# Fitting a minibinder to a RelE/ParE family toxin

How can a small helical protein cover exposed aromatic and aliphatic side chains while accommodating the charged groups beside them? That is the problem posed by this target, a type II toxin-antitoxin system RelE/ParE family toxin from an unclassified Azospirillum.

Target sequence: MKVRWADKALTEAYRIFAYILPDNPTAARAVYDAAFVTANTLVRFPYRYRDRGGGYRRVPVAHYDYCILYGVRQAVDGPYVSIESVRHAARRPQPR

Starting binder, 63 residues: NMTVKEVKKKMKEAEEKMLEILKEIGKIGDGKKQEKLFKKYPKAFEKEMLKLLKELKKAKAAE

Modelled complex:
């Protein structure tokens, strides 16, 4: 199964990296790399995380306060993982 | 030699350029090619941005 990144998700991953970089270059690289590693784990187990409605799913980026929002979408050549957003893990209550 | 304003402008230009490159990489359907490029381009950007951050410190200290 292939992984595709939405433009918004790439922008968000980059912005996280860029905001951390001046204070801690090592952490900035680690978070950036962790996001792509986390997205790659979805290739083998794309349904591992619960459907939160409308096919929308959420995977935590390990050891960091970030998560990836994704879905499994259908294309002509089969299903693929669509990485929709990379966000700070919200401090507000989770939606249902 | 550069002012704070000039350094900040260069930083913004570097960020916009990198973001454009990442978006083009995200359209590549070949996962092996995409993976190689995602690893390569952040390193080049990091090097350039760390250099500009040093220039920013120098410019701020001179003001």
């Amino acid at each position: 199964m292939k992984v595709r990144w939405a433009d918004k998700a790439l922008t968000e991953a980059y912005r996280i990296f860029a905001y951390i970089l001046p204070d801690n270059p090592t952490a900035a690289r680690a978070v950036y790399d962790a996001a792509f590693v986390t997205a790659n784990t979805l290739v083998r187990f794309p349904y591992r995380y619960r459907d939160r409605g409308g096919g929308y799913r959420r995977v935590p980026v390990a050891h960091y306060d970030y998560c990836i929002l994704y879905g499994v979408r259908q294309a002509v050549d089969g299903p693929y993982v669509s990485i929709e957003s990379v966000r700070h893990a919200a401090r507000r209550p989770q939606p249902r | 030699n550069m002012t704070v304003k000039e350094v900040k402008k260069k930083m913004k230009e570097a960020e916009e350029k990198m973001l454009e490159i990442l978006k083009e990489i995200g359209k590549i359907g070949d996962g092996k090619k995409q993976e190689k490029l995602f690893k390569k381009y952040p390193k080049a950007f990091e090097k350039e941005m760390l250099k500009l951050l040093k220039e920013l410190k120098k410019a701020k200290a001179a003001e």

Every structure and outcome here is computed, not measured in an assay. Each mutant carries one edit to the binder and is compared with the reference, the best design so far.

## Around target Y14 and F17

Problem: Is binding predicted to be lost with F45Y, in helix 2?

Solution: No, it is preserved. Binder F45 packs on target Y14 and F17. Tyrosine keeps both, reaches target A18 and hydrogen-bonds to Y14, while binder E15 gains a salt bridge with target R15. The additions bring no clear advantage, so F45 stays.

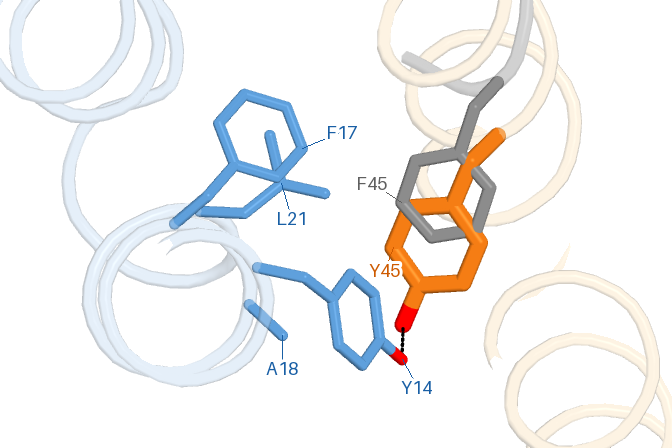
F45Y beside target Y14, F17, A18 and L21, with the old side chain gray, the new one orange and target residues blue. The close-ups each come from a single predicted structure, whose polar contacts are dashed; some don't hold up in repeat predictions, and the text doesn't count them.

Problem: Does the E15L mutant, in helix 1, lose predicted affinity?

Solution: Yes, a great deal. Binder E15 lies against target Y14, but with leucine the complex cannot be placed reliably. A hydrophobic group might seem suited to a ring, yet this position may need polarity.

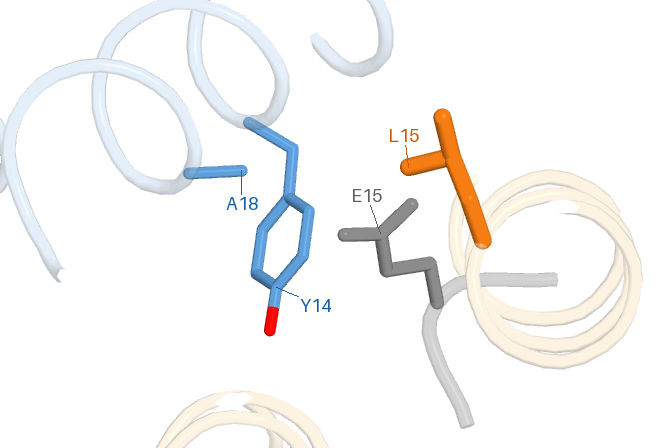
E15L with target Y14 and A18.

Problem: Estimate whether L22F, in helix 1, improves, impairs or maintains binding.

Solution: It likely impairs it. Binder L22 also rests on target Y14. The rigid phenyl ring may be too bulky here, though the mutant's pose is too uncertain to show a clash.

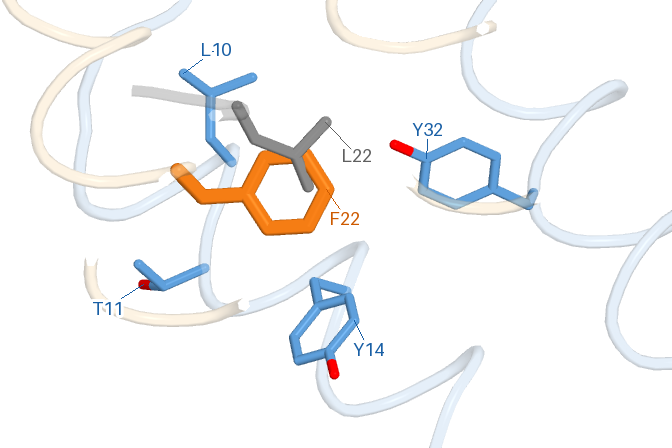
L22F with target L10, T11, Y14 and Y32.

Problem: Does E46A, in helix 2, compromise modelled binding?

Solution: No, binding is intact. Binder E46 touches target F17 and L21 and forms a salt bridge with R29. Alanine keeps only the F17 contact, which suggests the charge pair contributes little. The reference is unchanged.

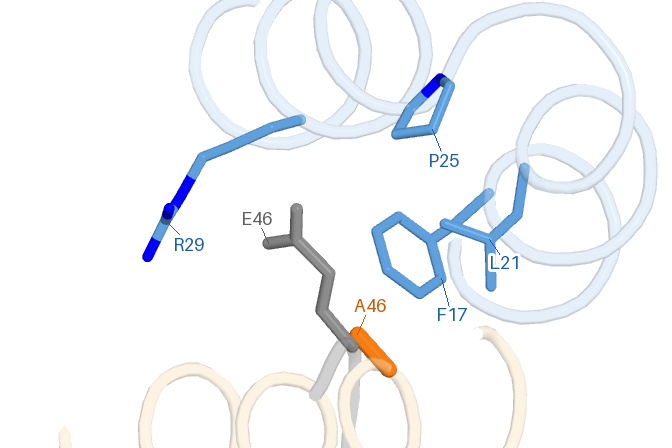
E46A with target F17, L21, P25 and R29.

Problem: How does E15V alter the predicted interaction with the target?

Solution: It is diminished. Valine replaces the glutamate lying on target Y14 and, like leucine, yields no dependable pose. Both remove a charge, so polarity may matter, but the contacts cannot establish why.

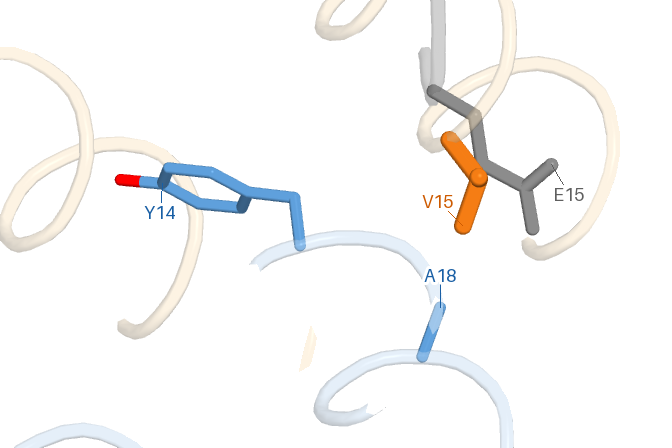
E15V with target Y14 and A18.

## Near target D7 and L10

Problem: Is binding expected to be lost with G26A, in helix 1?

Solution: No, it is gained. Binder G26 only grazes target W5 and L10, whereas alanine packs on D7. Binder G31 gains a backbone-to-backbone hydrogen bond with target V3, and binder K39 meets target Y32. Binder F38 gains contact with target Y14 but loses its backbone hydrogen bond with Y32. The methyl group plausibly fills a small gap and steadies the helix. This mutant becomes the reference.

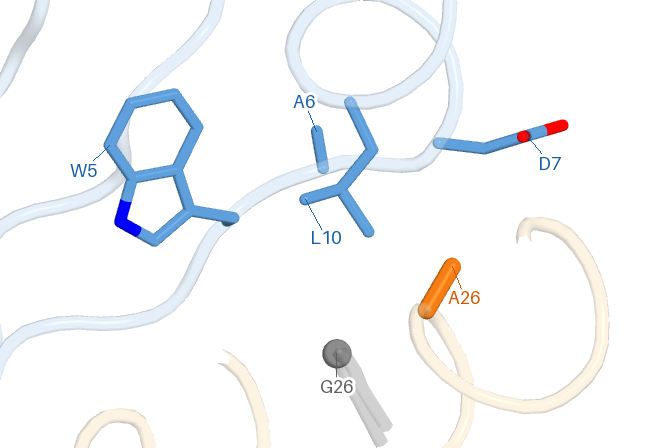
G26A with target W5, A6, D7 and L10.

## Beside target F36 and N40

Problem: Does the E35Y mutant, in helix 2, lose computed affinity?

Solution: Yes, affinity is lost. Binder E35 packs on target F36 and hydrogen-bonds to N40; tyrosine keeps only the packing. Binder K39 also loses target Y32 and its salt bridge with D33, so the ring may disturb its neighbours.

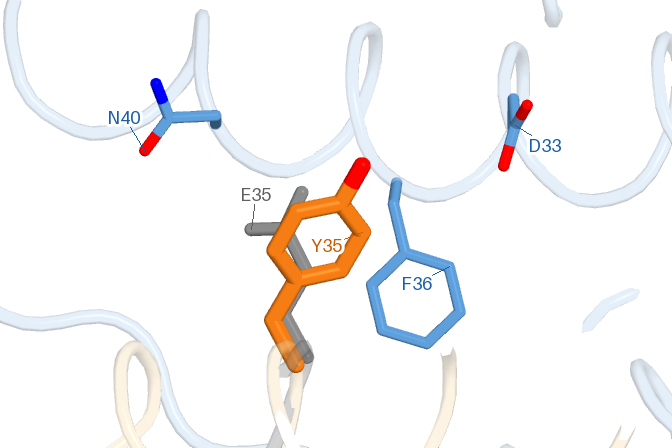
E35Y with target D33, F36 and N40.

Problem: Estimate the effect of E35R on binding.

Solution: It likely impairs it severely. Arginine gives up the F36 packing and N40 hydrogen bond, merely brushing target V37 and N40. Binder L22, I25 and A26 lose target Y14, L10 and D7 respectively, while binder L19 and K23 pick up T11 and D7. The large guanidinium group appears to unseat the binder, with effects reaching helix 1.

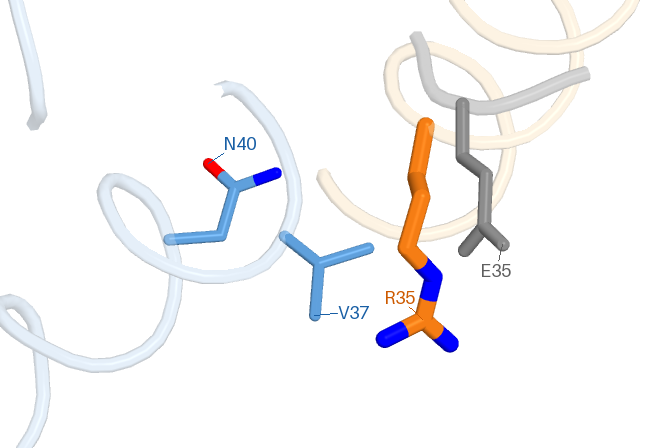
E35R with target V37 and N40, the old binder laid onto the new pose.

## The helices flanking target Y14 and F17

Problem: Does M18Y, in helix 1, compromise predicted binding?

Solution: Yes, it does. Tyrosine touches target Y14 as methionine does, but the binder shifts. Its L22, I25 and A26 lose their contacts, as L19 meets target L10 and T11 and K23 meets D7. A rigid ring probably cannot settle where a flexible chain fits.

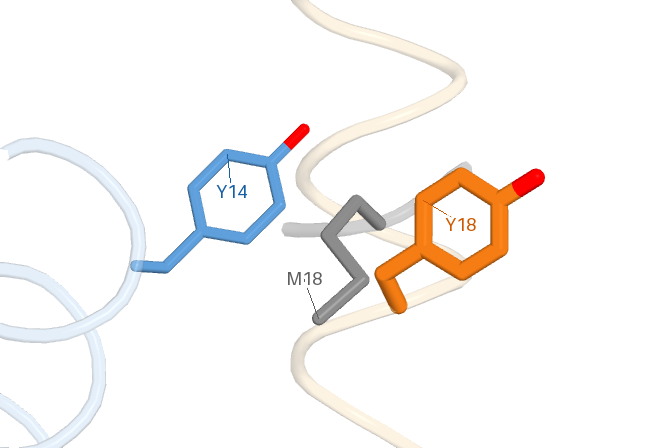
M18Y with target Y14.

Problem: State how P42A, in helix 2, alters the modelled interaction.

Solution: It is greatly enhanced. Proline and alanine both pack on target F17 and Y32, so the contacts do not explain the gain. Proline lacks the backbone NH needed for helical hydrogen bonding, and alanine may allow a more regular helix. The reference now carries G26A/P42A.

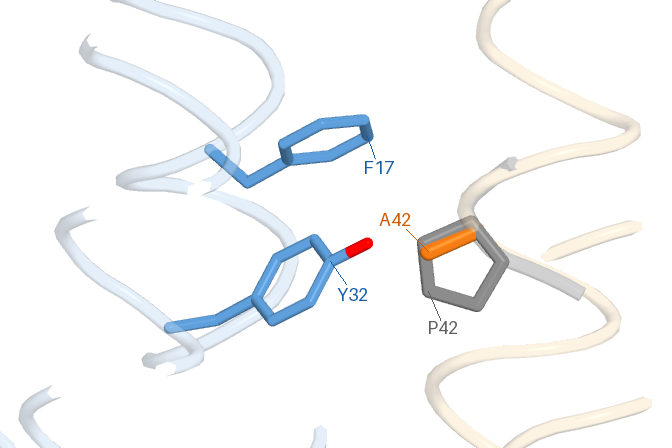
P42A with target F17 and Y32.

## Along target L21, P22 and P25

Problem: Is binding predicted to be lost with E46F?

Solution: Yes, binding declines. Phenylalanine keeps the packing on target L21 and R29 and adds P25, but forfeits the R29 salt bridge. Binder L50 also loses target L21 and P25. Since alanine drops that bridge harmlessly in the starting design, crowding is the likelier cause.

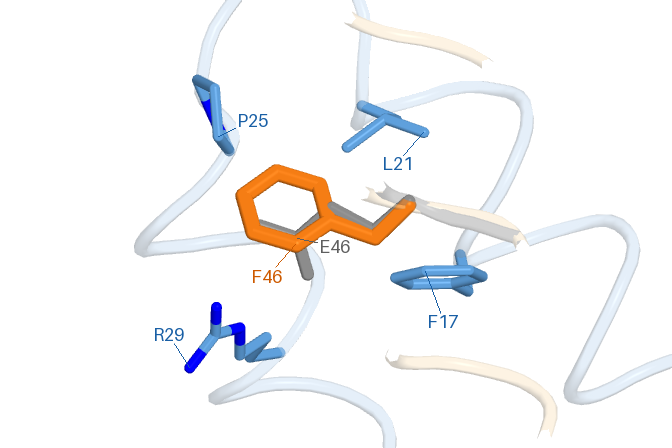
E46F with target F17, L21, P25 and R29.

Problem: Does the L53A mutant, late in helix 2, lose modelled affinity?

Solution: No, affinity is preserved. The leucine rests on target P22, while alanine makes no lasting contact, and binder M49 and L50 let go of target L21. This edge seems to contribute little. The reference keeps L53.

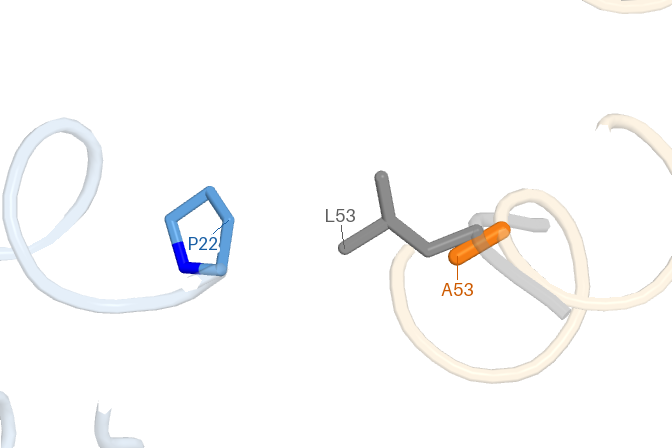
L53A with target P22.

Problem: Estimate whether L50Y, in helix 2, improves, impairs or maintains binding.

Solution: It likely maintains it. Binder L50 covers target L21 and P25. Tyrosine adds packing on P22 and hydrogen bonds to the backbone of L21 and P22. Those bonds may only replace ones made with water, and the edit is not kept.

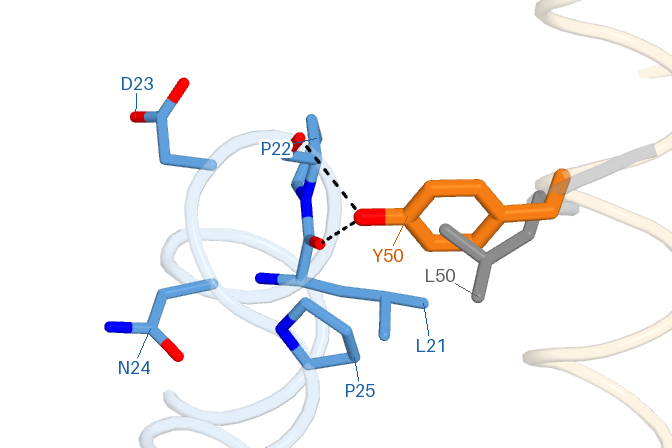
L50Y with target L21, P22, D23, N24 and P25.

## Over the ring of target Y14

Problem: Does F45Y compromise predicted binding in the G26A/P42A reference?

Solution: No, binding is intact. Either ring now spans target Y14, F17, A18 and L21, and the hydroxyl again hydrogen-bonds to Y14. The shared aromatic packing probably does the work, and F45 remains.

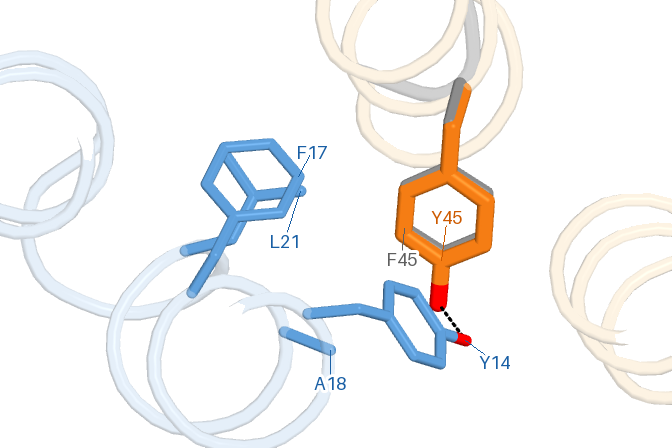
F45Y with target Y14, F17, A18 and L21.

Problem: How does M18Q alter the computed interaction?

Solution: It leaves it essentially unaltered. Glutamine lies on target Y14 just as methionine does. Set beside M18Y, this suggests that a slim, flexible shape matters more than hydrophobicity. The reference stands.

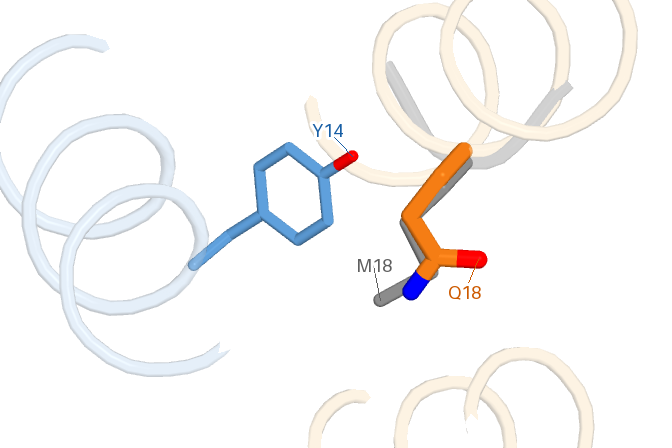
M18Q with target Y14.

## The rim of the site

Problem: Is binding expected to be lost with E35K?

Solution: No, it is preserved. Lysine keeps the packing on target F36 without the hydrogen bond to N40. Losing that bond or reversing the charge therefore seems insufficient to explain E35Y and E35R; their bulkier ends are a better suspect. E35 stays.

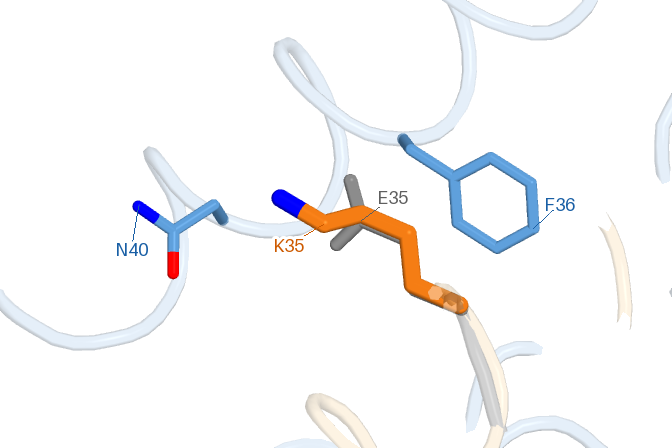
E35K with target F36 and N40.

Problem: Does the K32R mutant, early in helix 2, lose predicted affinity?

Solution: No, affinity holds. Lysine hardly reaches target N40, while arginine packs against it with the same charge. This peripheral contact seems too minor to matter, and the edit is not kept.

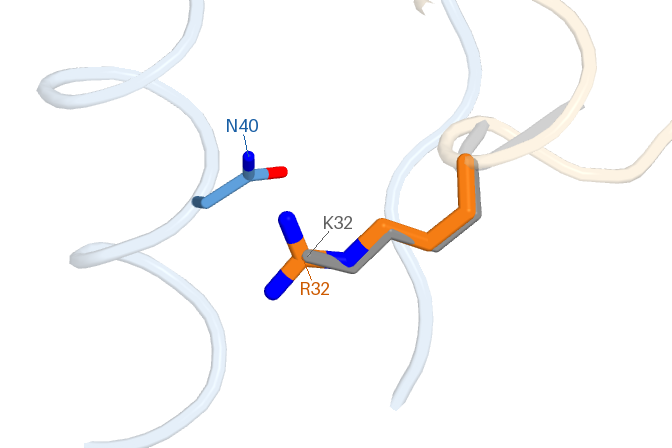
K32R with target N40.

Problem: Estimate the effect of A14L, in helix 1, on binding.

Solution: It likely maintains it. Neither alanine nor leucine at binder position 14 touches the target consistently, so the added hydrophobic surface has no apparent partner. The reference is unchanged.

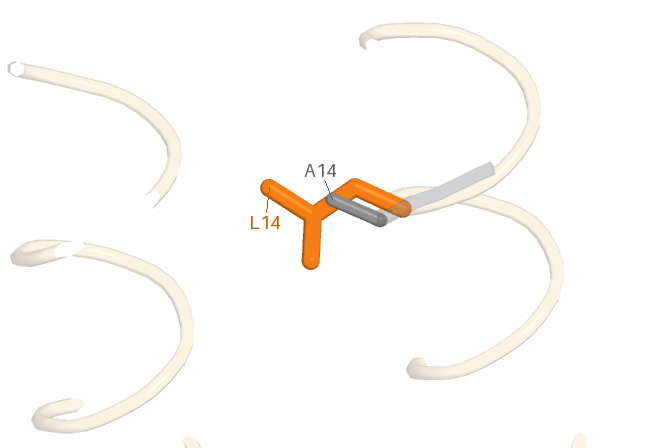
A14L, with no target residue close enough to be drawn.

## What this target wants

The best design is G26A/P42A. It is predicted to bind far better than the start, with a confidently modelled interface.

Final sequence: NMTVKEVKKKMKEAEEKMLEILKEIAKIGDGKKQEKLFKKYAKAFEKEMLKLLKELKKAKAAE

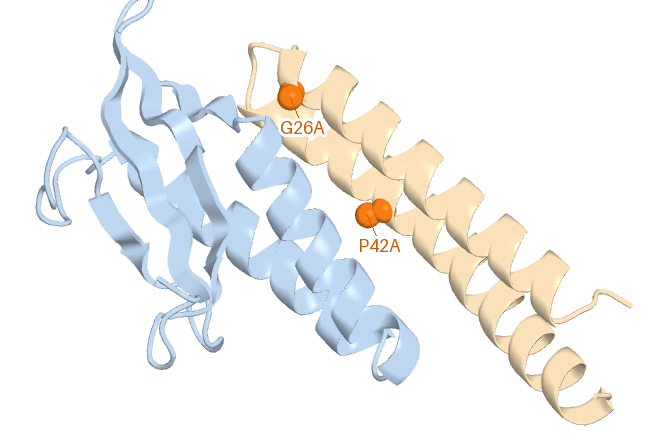
The final complex, target pale blue and binder pale orange, with side chains that differ from the start as orange spheres.

The predictions favor two well-formed helices over the target's hydrophobic face, with alanine at binder 26, against target D7, and at binder 42, against F17 and Y32. Binder F38 spans target L10, A13, Y14, Y32 and F36, and either phenylalanine or tyrosine at binder 45 covers Y14, F17, A18 and L21. Binder L19, L22 and I25 add aliphatic packing around target Y14 and L10.

Polar links border this core: binder G31 and Q34 bond to the backbone of target V3 and W5, and binder K39 pairs with target D33. These positions, like 19, 25 and 38, are not varied, so their roles are inferred from contacts alone.

The predictions also favor slim, flexible side chains at binder 18 (methionine or glutamine) and 35 (glutamate or lysine), and retaining E15. Binder 14, 32, 50 and 53 tolerate the edits tried, and extra hydrogen bonds alone bring no clear gain. The choices to avoid are glycine at binder 26, proline at 42, leucine or valine at 15, arginine at 35, and aromatic rings at 18, 22, 35 and 46.